User: The target is a MoaD/ThiS family protein from Bacillota: MVRVLFFAGIREITRAKETRVAAGSVEELLRELAARYGPKFQSAVYGPDGLSREAILILNGRHLAHLPDGLKTKLVPGDTVSIFPLVAGG
The starting antibody Fv, numbered sequentially along each chain, is: VH: QVQLVQSGAEVKKPGASVKVSCKASGYTFTKSIMNWVRQATGQGLEWMGGMQPGNGGTGYAQKFQGRVTMTTNTAISTAYMELSSLRSEDTAVYYCVRGLIITKSNSIEILFDPWGQGTLVTVSS VL: QSVLTQPPSASGTPGQRVTISCSGSSSNIGEFGVSWYQQLPGTAPKLLIYSNNKRPSGVPDRFSGSKSGTSASLAIGGLQSEDEADYYCAALDDDGNGRFVFGGGTRLTVL

In silico complex, binder last:
């Protein structure tokens, strides 16, 4: 299970601070979350490039933009993914 | 050494626009969010918004939504903040600042380091 | 009105210890790390404390921070005349808009 943390406006959509998801990749994780939380979640986190330009995703402390495989990055049990809107930092 | 160098002071009339530039050096420009913070004379710090140079994504404070535009030219590692429909209360020093993310087991933190030297924008008739 | 409340001023004499409070809520200080910024007269702010109590390289250990519940505190021990500055606390605020907020600032005078 991958641990997923939500912040700010994402948390208002999910009504949860965290959840756990079985997923083998970042894109699979996002697909599972979108199925779980519905169209508002999809609208907040999906965009033309797969992830909204106004969303930040961090895997184990590393920003998605720094991951060589991007959305295809493999996930393993014990990984932590944080999702929040662009508000200040990178 | 990480450094942010801003454009010079501006004097504007009400209703005009101002565009402040911020040239970054000493780090990979596209790997951090550039933020803008302003400070009216004798007043506190006010966060205006941030922008991801790598993809053009922006997040503006609600107060400035509709009047602020944050952009970058990544070829020259330069960020820009444009504020339109200026009023006298927009007279302030405008800072660019690099945002850094720290992750924790249950949370995140954003901190600002370093700051640009500031750009005074004076709005008067 | 600032979401994070600081006293507008503080004072002390050289060698004394001064504390500056920062009062927030469960949506900011209660959930997120607190940072502190020092602004010397006529200069840009500088990062002083992050993650509630950590000092970046170059910040003297007489500066310390703490957090309890929804409040944070900056302490300056062995007060020096060069510590005369404005001090701002800051944190993320998760009130539904997902924003970054500064305290109103505290002007420290060294007498």
């Amino acid at each position: 299970m991958v641990r997923v943390l939500f912040f700010a406006g994402i948390r208002e959509i999910t009504r949860a601070k965290e959840t756990r998801v079985a997923a083998g990749s970042v894109e699979e994780l996002l697909r599972e979350l979108a199925a779980r939380y519905g169209p508002k979640f999809q609208s907040a986190v999906y965009g033309p490039d797969g992830l909204s330009r106004e969303a930040i995703l961090i895997l184990n402390g590393r920003h998605l933009a720094h991951l060589p495989d991007g959305l295809k990055t493999k996930l393993v049990p014990g990984d932590t993914v944080s999702i929040f809107p662009l508000v200040a930092g990178g | 050494q990480v450094q942010l160098v801003q454009s010079g002071a501006e004097v504007k009339k009400p209703g005009a626009s101002v565009k402040v530039s911020c040239k970054a050096s000493g780090y990979t420009f596209t790997k951090s969010i550039m933020n803008w913070v302003r400070q009216a004379t004798g007043q506190g710090l006010e966060w205006m918004g941030g922008m991801q140079p790598g993809n053009g994504g922006t997040g503006y404070a609600q107060k400035f939504q509709g009047r602020v535009t944050m952009t970058t030219n990544t070829a020259i590692s330069t960020a820009y903040m444009e504020l339109s429909s200026l009023r006298s209360e927009d007279t302030a020093v405008y800072y660019c600042v690099r945002g850094l993310i720290i992750t924790k087991s249950n949370s995140i933190e954003i901190l600002f380091d370093p700051w640009g030297q500031g750009t005074l924008v004076t709005v008067s008739s | 009105q600032s979401v994070l409340t600081q006293p507008p001023s503080a004072s002390g004499t050289p060698g004394q210890r001064v504390t500056i409070s920062c009062s927030g809520s469960s949506s900011n200080i209660g959930e997120f790390g607190v940072s502190w910024y020092q602004q010397l007269p006529g200069t840009a702010p500088k990062l002083l404390i992050y993650s509630n109590n950590k000092r970046p390289s170059g910040v003297p250990d007489r500066f310390s921070g703490s957090k309890s519940g929804t409040s944070a505190s900056l302490a300056i021990g062995g007060l020096q005349s060069e510590d005369e500055a404005d001090y701002y606390c800051a944190a993320l605020d998760d009130d539904g808009n997902g924003r970054f907020v500064f305290g109103g600032g505290t002007r420290l005078t060294v007498l």

Model: All structures and binding outcomes here come from computational prediction, and none is an experimental measurement.

User: What happens with heavy I33K and heavy N55D?

Model: Predicted binding is greatly reduced. In CDR-H1, heavy I33 lies against target L86, A88, G89 and G90, while in CDR-H2, heavy N55 hydrogen-bonds to target R53 through its backbone. The variant cannot be placed reliably. A lysine charge may suit that nonpolar patch poorly, though either substitution could be responsible.

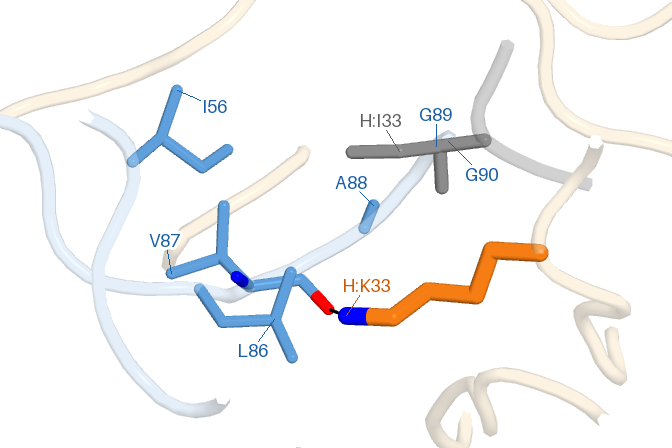
Heavy I33K near target I56 and L86 to G90, with the old side chain gray, the new one orange and target residues blue. The close-ups each come from a single predicted structure, whose polar contacts are dashed; the description keeps to bonds found in a majority of the models.

User: And heavy K31N?

Model: It is predicted to be neutral. This CDR-H1 residue keeps its backbone hydrogen bond and packing with target H66, and asparagine adds a further bond to that histidine without evident benefit. The starting design remains the current lead.

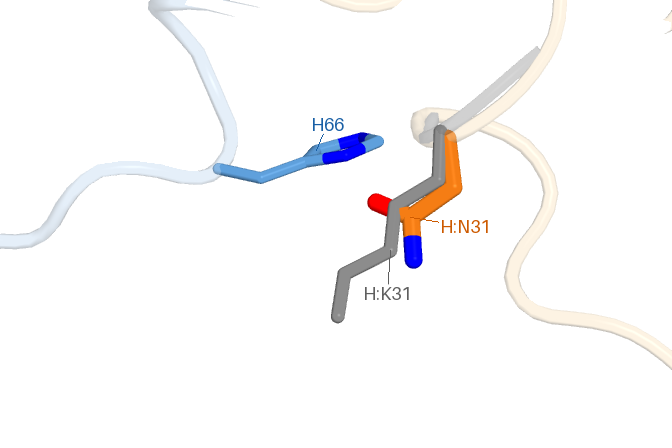
Heavy K31N beside target H66.

User: What about heavy N55R with light D94N?

Model: The pair is predicted to stabilize the complex greatly, and becomes the current lead. Heavy R55 trades the contact with target R53 for packing against L51 and L64 and a hydrogen bond to the L51 backbone. In CDR-L3, light N94 still bonds to the target A8 backbone but lacks the aspartate's salt bridge to R11.

The antibody also repositions: heavy Q52 gains a bond to the target A55 backbone, and heavy I101 and I108 reach target H63 and I58, respectively. This new fit may explain the gain, which cannot be assigned to either substitution alone.

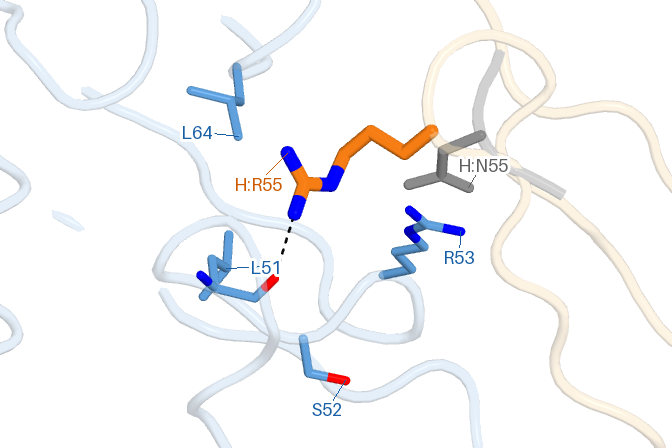
Heavy N55R with target L51, S52, R53 and L64.

User: How do heavy G57H and heavy G59I fare?

Model: They are predicted to be strongly deleterious. Both CDR-H2 glycines only skim the target. Heavy H57 adds hydrogen bonds to target E54 and the R53 backbone, and heavy I59 meets target L86 and V87. However, the antibody moves and heavy K31 loses target H66, so the added bulk may displace a better arrangement.

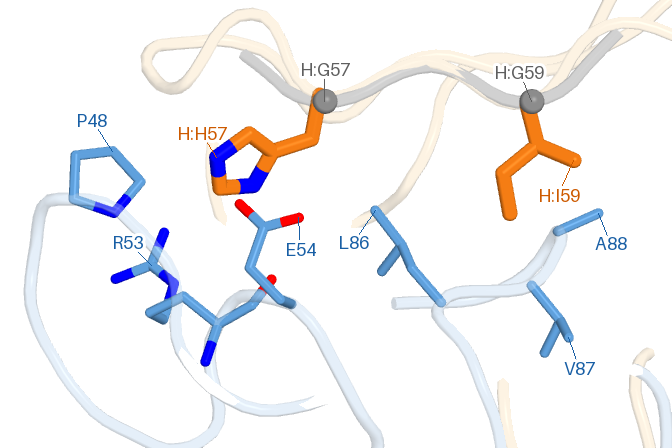
Heavy G57H and G59I near target R53, E54, L86 and V87, with the old binder superposed on the new pose.

User: What do light N94I and light R99K do?

Model: Predicted binding falls sharply, leaving no dependable model of the complex. In the current lead, light N94 bonds to the target A8 backbone, while light R99, also in CDR-L3, bonds to the target P85 and V87 backbones and touches F84 and A88. Isoleucine has no polar side-chain group and lysine offers fewer donors than arginine, so either could disrupt this network.

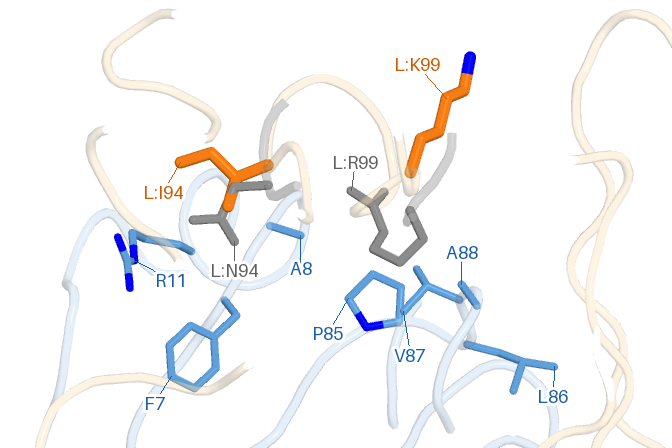
Light N94I and R99K near target A8, R11, P85 and V87.

User: And heavy I33V with light G98P?

Model: This variant is predicted to destabilize the complex severely, and its placement is uncertain. Heavy I33 now rests against target I56, which the shorter valine may not reach. Light G98 only grazes target A88, but proline could distort the loop beside light R99.

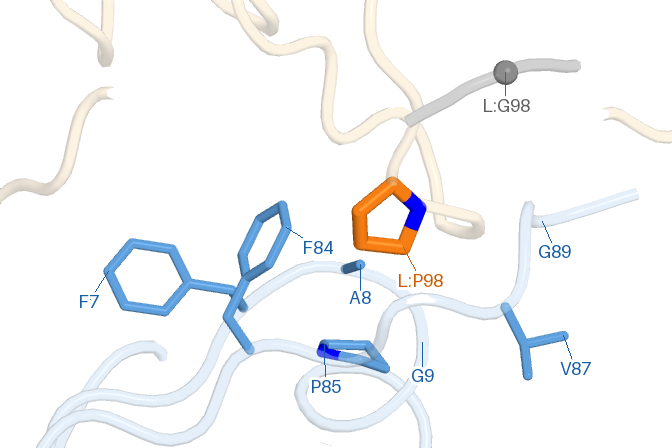
Light G98P near target F7, F84, P85 and V87, with the variant superposed on the earlier pose.

User: What about heavy R55N with heavy S105D?

Model: Predicted binding is essentially unchanged, so the current lead stays. Heavy N55 gives up target L51 and L64 and returns to R53. In CDR-H3, heavy S105 brushes target R3, whereas aspartate finds no lasting partner. Light G96 gains a backbone bond with target G89. Arginine thus seems dispensable here, hinting that light D94N matters in the earlier gain, although compensation is possible.

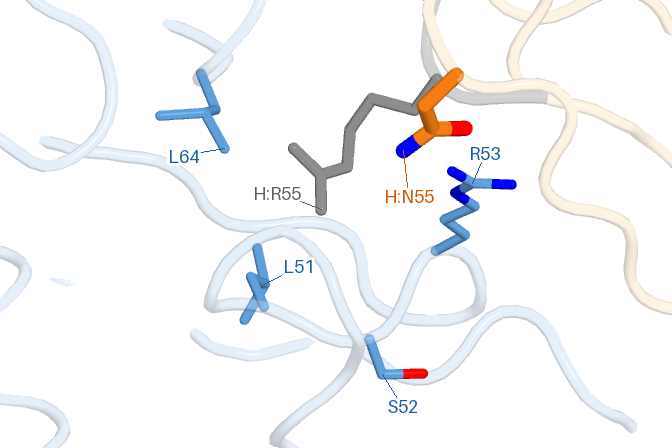
Heavy R55N with target L51, S52, R53 and L64.

User: What does light N97S do?

Model: The substitution is predicted to be neutral and is not kept. Both residues make only glancing contact with target A88 from CDR-L3. A backbone bond between light G96 and target G89 appears without evident benefit.

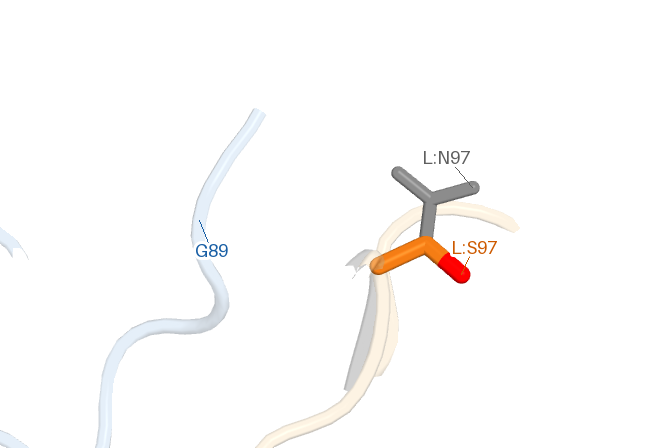
Light N97S near target G89.

User: And heavy G50F?

Model: Predicted binding is much reduced. Phenylalanine settles against target L86, which the CDR-H2 glycine hardly reaches. Despite some gains elsewhere, heavy I33 loses target I56, and light R99 loses target F84 and its bond to the V87 backbone. The ring probably crowds out more useful interactions.

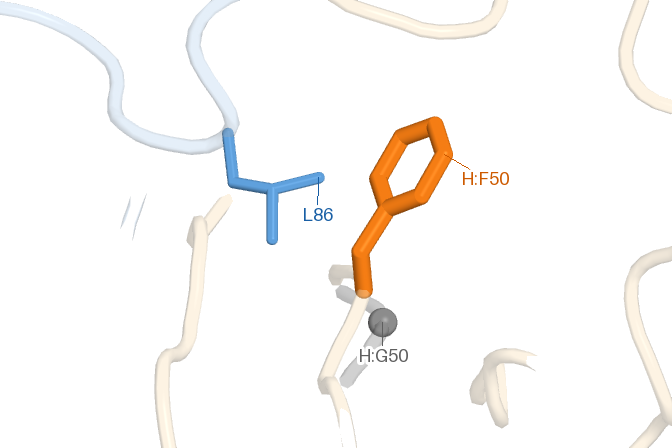
Heavy G50F beside target L86.

User: How does heavy T103G fare?

Model: It is predicted to be beneficial and joins the current lead. The CDR-H3 threonine presses against target I58 and G61, which glycine only brushes. Light R99 picks up target L86 as heavy Q52 releases it. These contacts do not readily explain the gain, but glycine may let the loop relax.

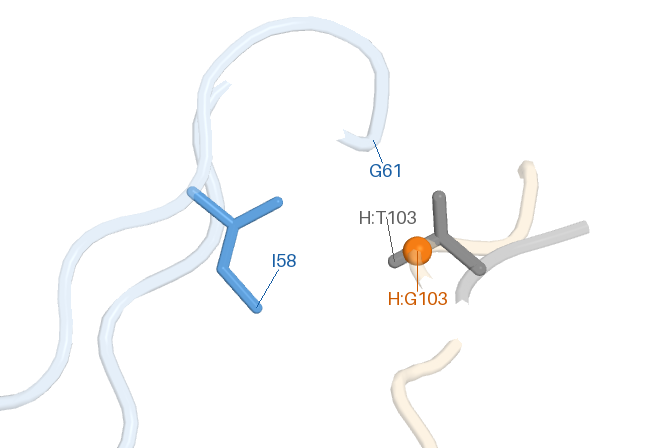
Heavy T103G with target I58 and G61.

User: What about heavy R55D with heavy S107L?

Model: Together they are predicted to be highly deleterious, yielding no trustworthy pose. In the current lead, heavy R55 forms a salt bridge with target D49, which aspartate could repel. Heavy S107 in CDR-H3 lightly touches target L5 and F7, where leucine may not fit. The two effects cannot be separated.

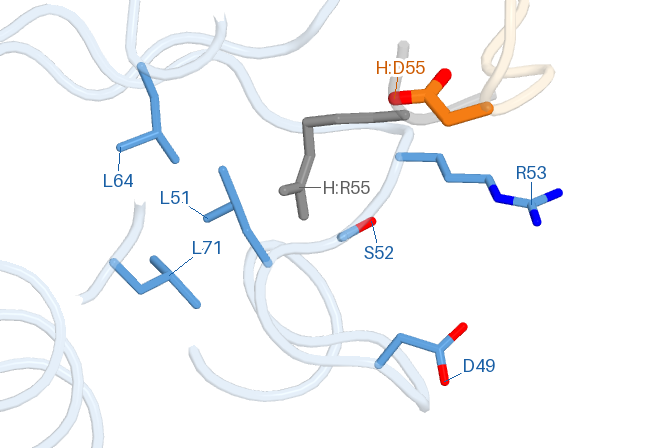
Heavy R55D near target D49, L51, R53 and L64.

User: And heavy I108Y with light N94L?

Model: Predicted binding is heavily reduced, with no reliable placement. Heavy I108 in CDR-H3 nestles against target I58 and F84, a hydrophobic surface where tyrosine may be too large. Leucine at light 94 cannot make a side-chain hydrogen bond to target A8, a limitation shared with the earlier isoleucine.

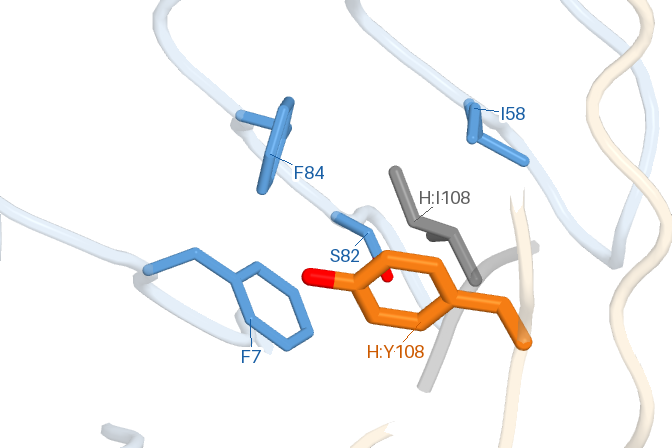
Heavy I108Y near target F7, I58, S82 and F84, with the variant superposed on the earlier pose.

User: What does light N97S do with heavy G103 in place?

Model: Predicted binding is again about unchanged, and the current lead stands. Either side chain just skims target A88, suggesting that this position contributes little.

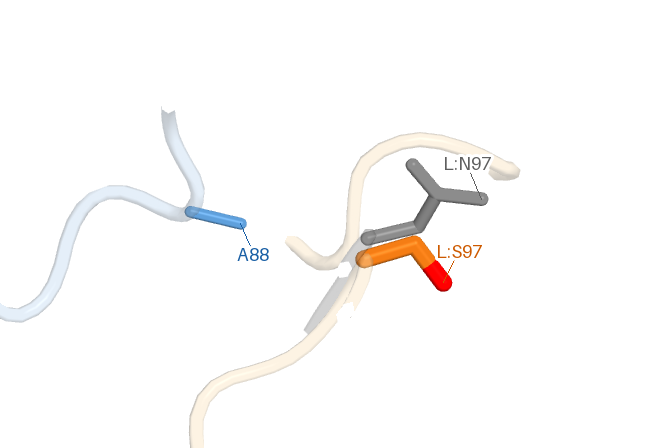
Light N97S beside target A88.

User: How about heavy G59S with light F32V?

Model: The pair is predicted to destabilize the complex markedly. Heavy S59 gains a hydrogen bond to the target L86 backbone, but in CDR-L1, light V32 loses the ring's packing against target F7 and F84. The antibody shifts, breaking the bond from heavy Q52 to target A55 and the salt bridge from heavy R55 to target D49. Both lost aromatic packing and crowding at heavy 59 are plausible causes.

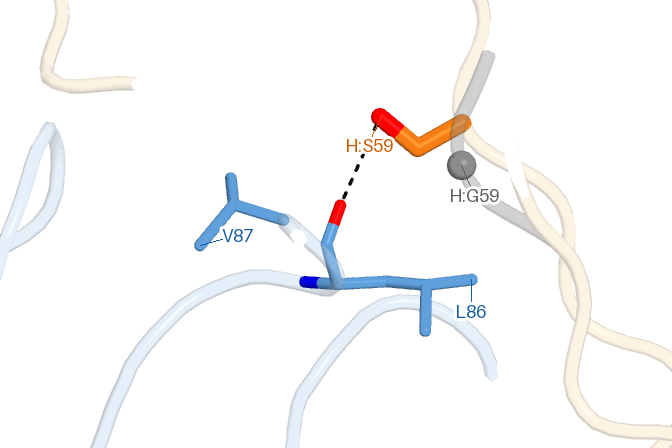
Heavy G59S with target L86 and V87.

User: And heavy G57S with light G96V?

Model: Predicted binding drops steeply. Both glycines touch the target only lightly. Heavy S57 bonds to the target R53 backbone and contacts E54, light V96 makes a backbone bond with target G89, and light R99 loses target L86. The contacts do not account for so large a decline, though either loop may need glycine's flexibility.

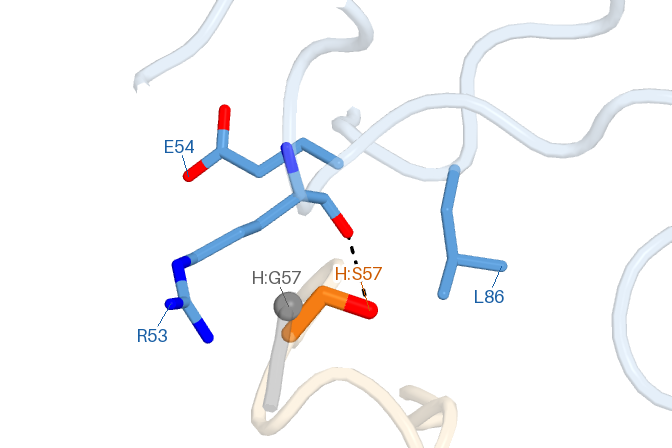
Heavy G57S near target R53, E54 and L86.

User: What happens with heavy I102W and light L92A?

Model: Predicted binding is improved, and both enter the current lead. Heavy I102 in CDR-H3 has no consistent target partner, and tryptophan only grazes target I58 and G61. In CDR-L3, light A92 retains leucine's contact with target F84. Heavy I101 and light F100 now also meet F84, and light R99 bonds to the target P85 backbone while releasing L86. Alanine may make room for closer packing, but neither substitution is tested alone.

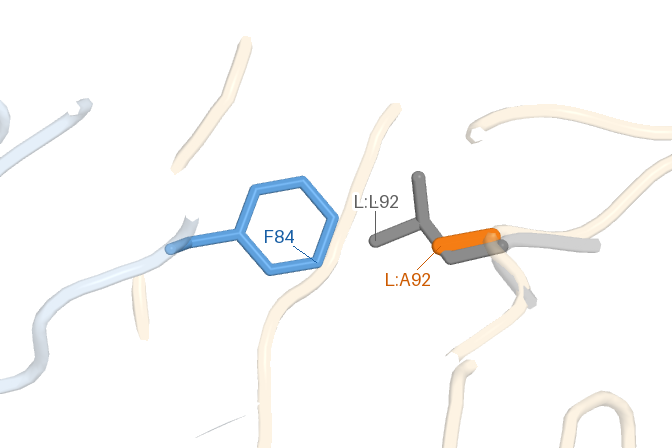
Light L92A beside target F84.

User: What about heavy T58G with heavy G103P?

Model: This variant is predicted to be strongly deleterious, and its binding mode is unresolved. In the current lead, heavy G103 forms a backbone hydrogen bond with target G61, which proline could disrupt through its rigidity and missing amide hydrogen. Heavy T58 only skirts target E54, L86 and V87, but glycine there might loosen CDR-H2.

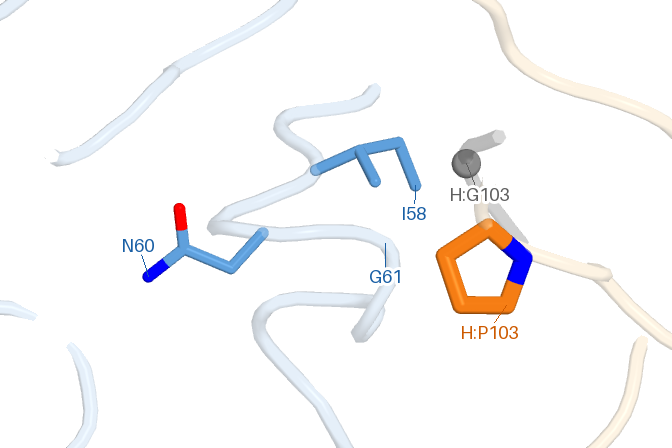
Heavy G103P with target I58, N60 and G61.

User: Which design comes out best overall?

Model: It carries heavy N55R, I102W and T103G with light L92A and D94N. Its predicted binding is greatly improved over the start, and its interface is modelled with confidence.

Its sequence is: VH: QVQLVQSGAEVKKPGASVKVSCKASGYTFTKSIMNWVRQATGQGLEWMGGMQPGRGGTGYAQKFQGRVTMTTNTAISTAYMELSSLRSEDTAVYYCVRGLIWGKSNSIEILFDPWGQGTLVTVSS VL: QSVLTQPPSASGTPGQRVTISCSGSSSNIGEFGVSWYQQLPGTAPKLLIYSNNKRPSGVPDRFSGSKSGTSASLAIGGLQSEDEADYYCAAADNDGNGRFVFGGGTRLTVL

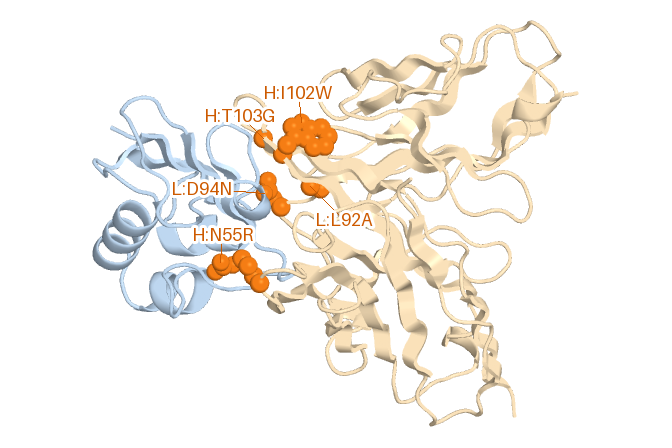
The final complex, with the target pale blue, the binder pale orange and side chains that differ from the start as orange spheres.

User: What does this target want from a binder?

Model: The predictions favor hydrophobic cover for target F7, I56, I58 and F84, supplied by isoleucines at heavy 33, 101 and 108 and phenylalanines at light 32 and 100. Alanine at light 92 with tryptophan at heavy 102 is favored as a pair.

Around that core, they favor polar side chains that reach the target's backbone: light N94 to A8, light R99 to P85 and V87, and heavy Q52 to R53 and A55. Heavy 103 does best as glycine, bonded to target G61. At the edges, light E31 pairs with target R11, heavy N106 with target R3, and heavy R55 with target D49, though asparagine also appears tolerated at heavy 55.

The predictions disfavor phenylalanine at heavy 50. With less certainty, since these changes come in pairs, they also argue against replacing the glycines at heavy 57 and 59, aspartate at heavy 55, hydrophobic residues at light 94, and proline at heavy 103 or light 98. Added contacts tend not to improve predicted binding when they disturb the fit elsewhere.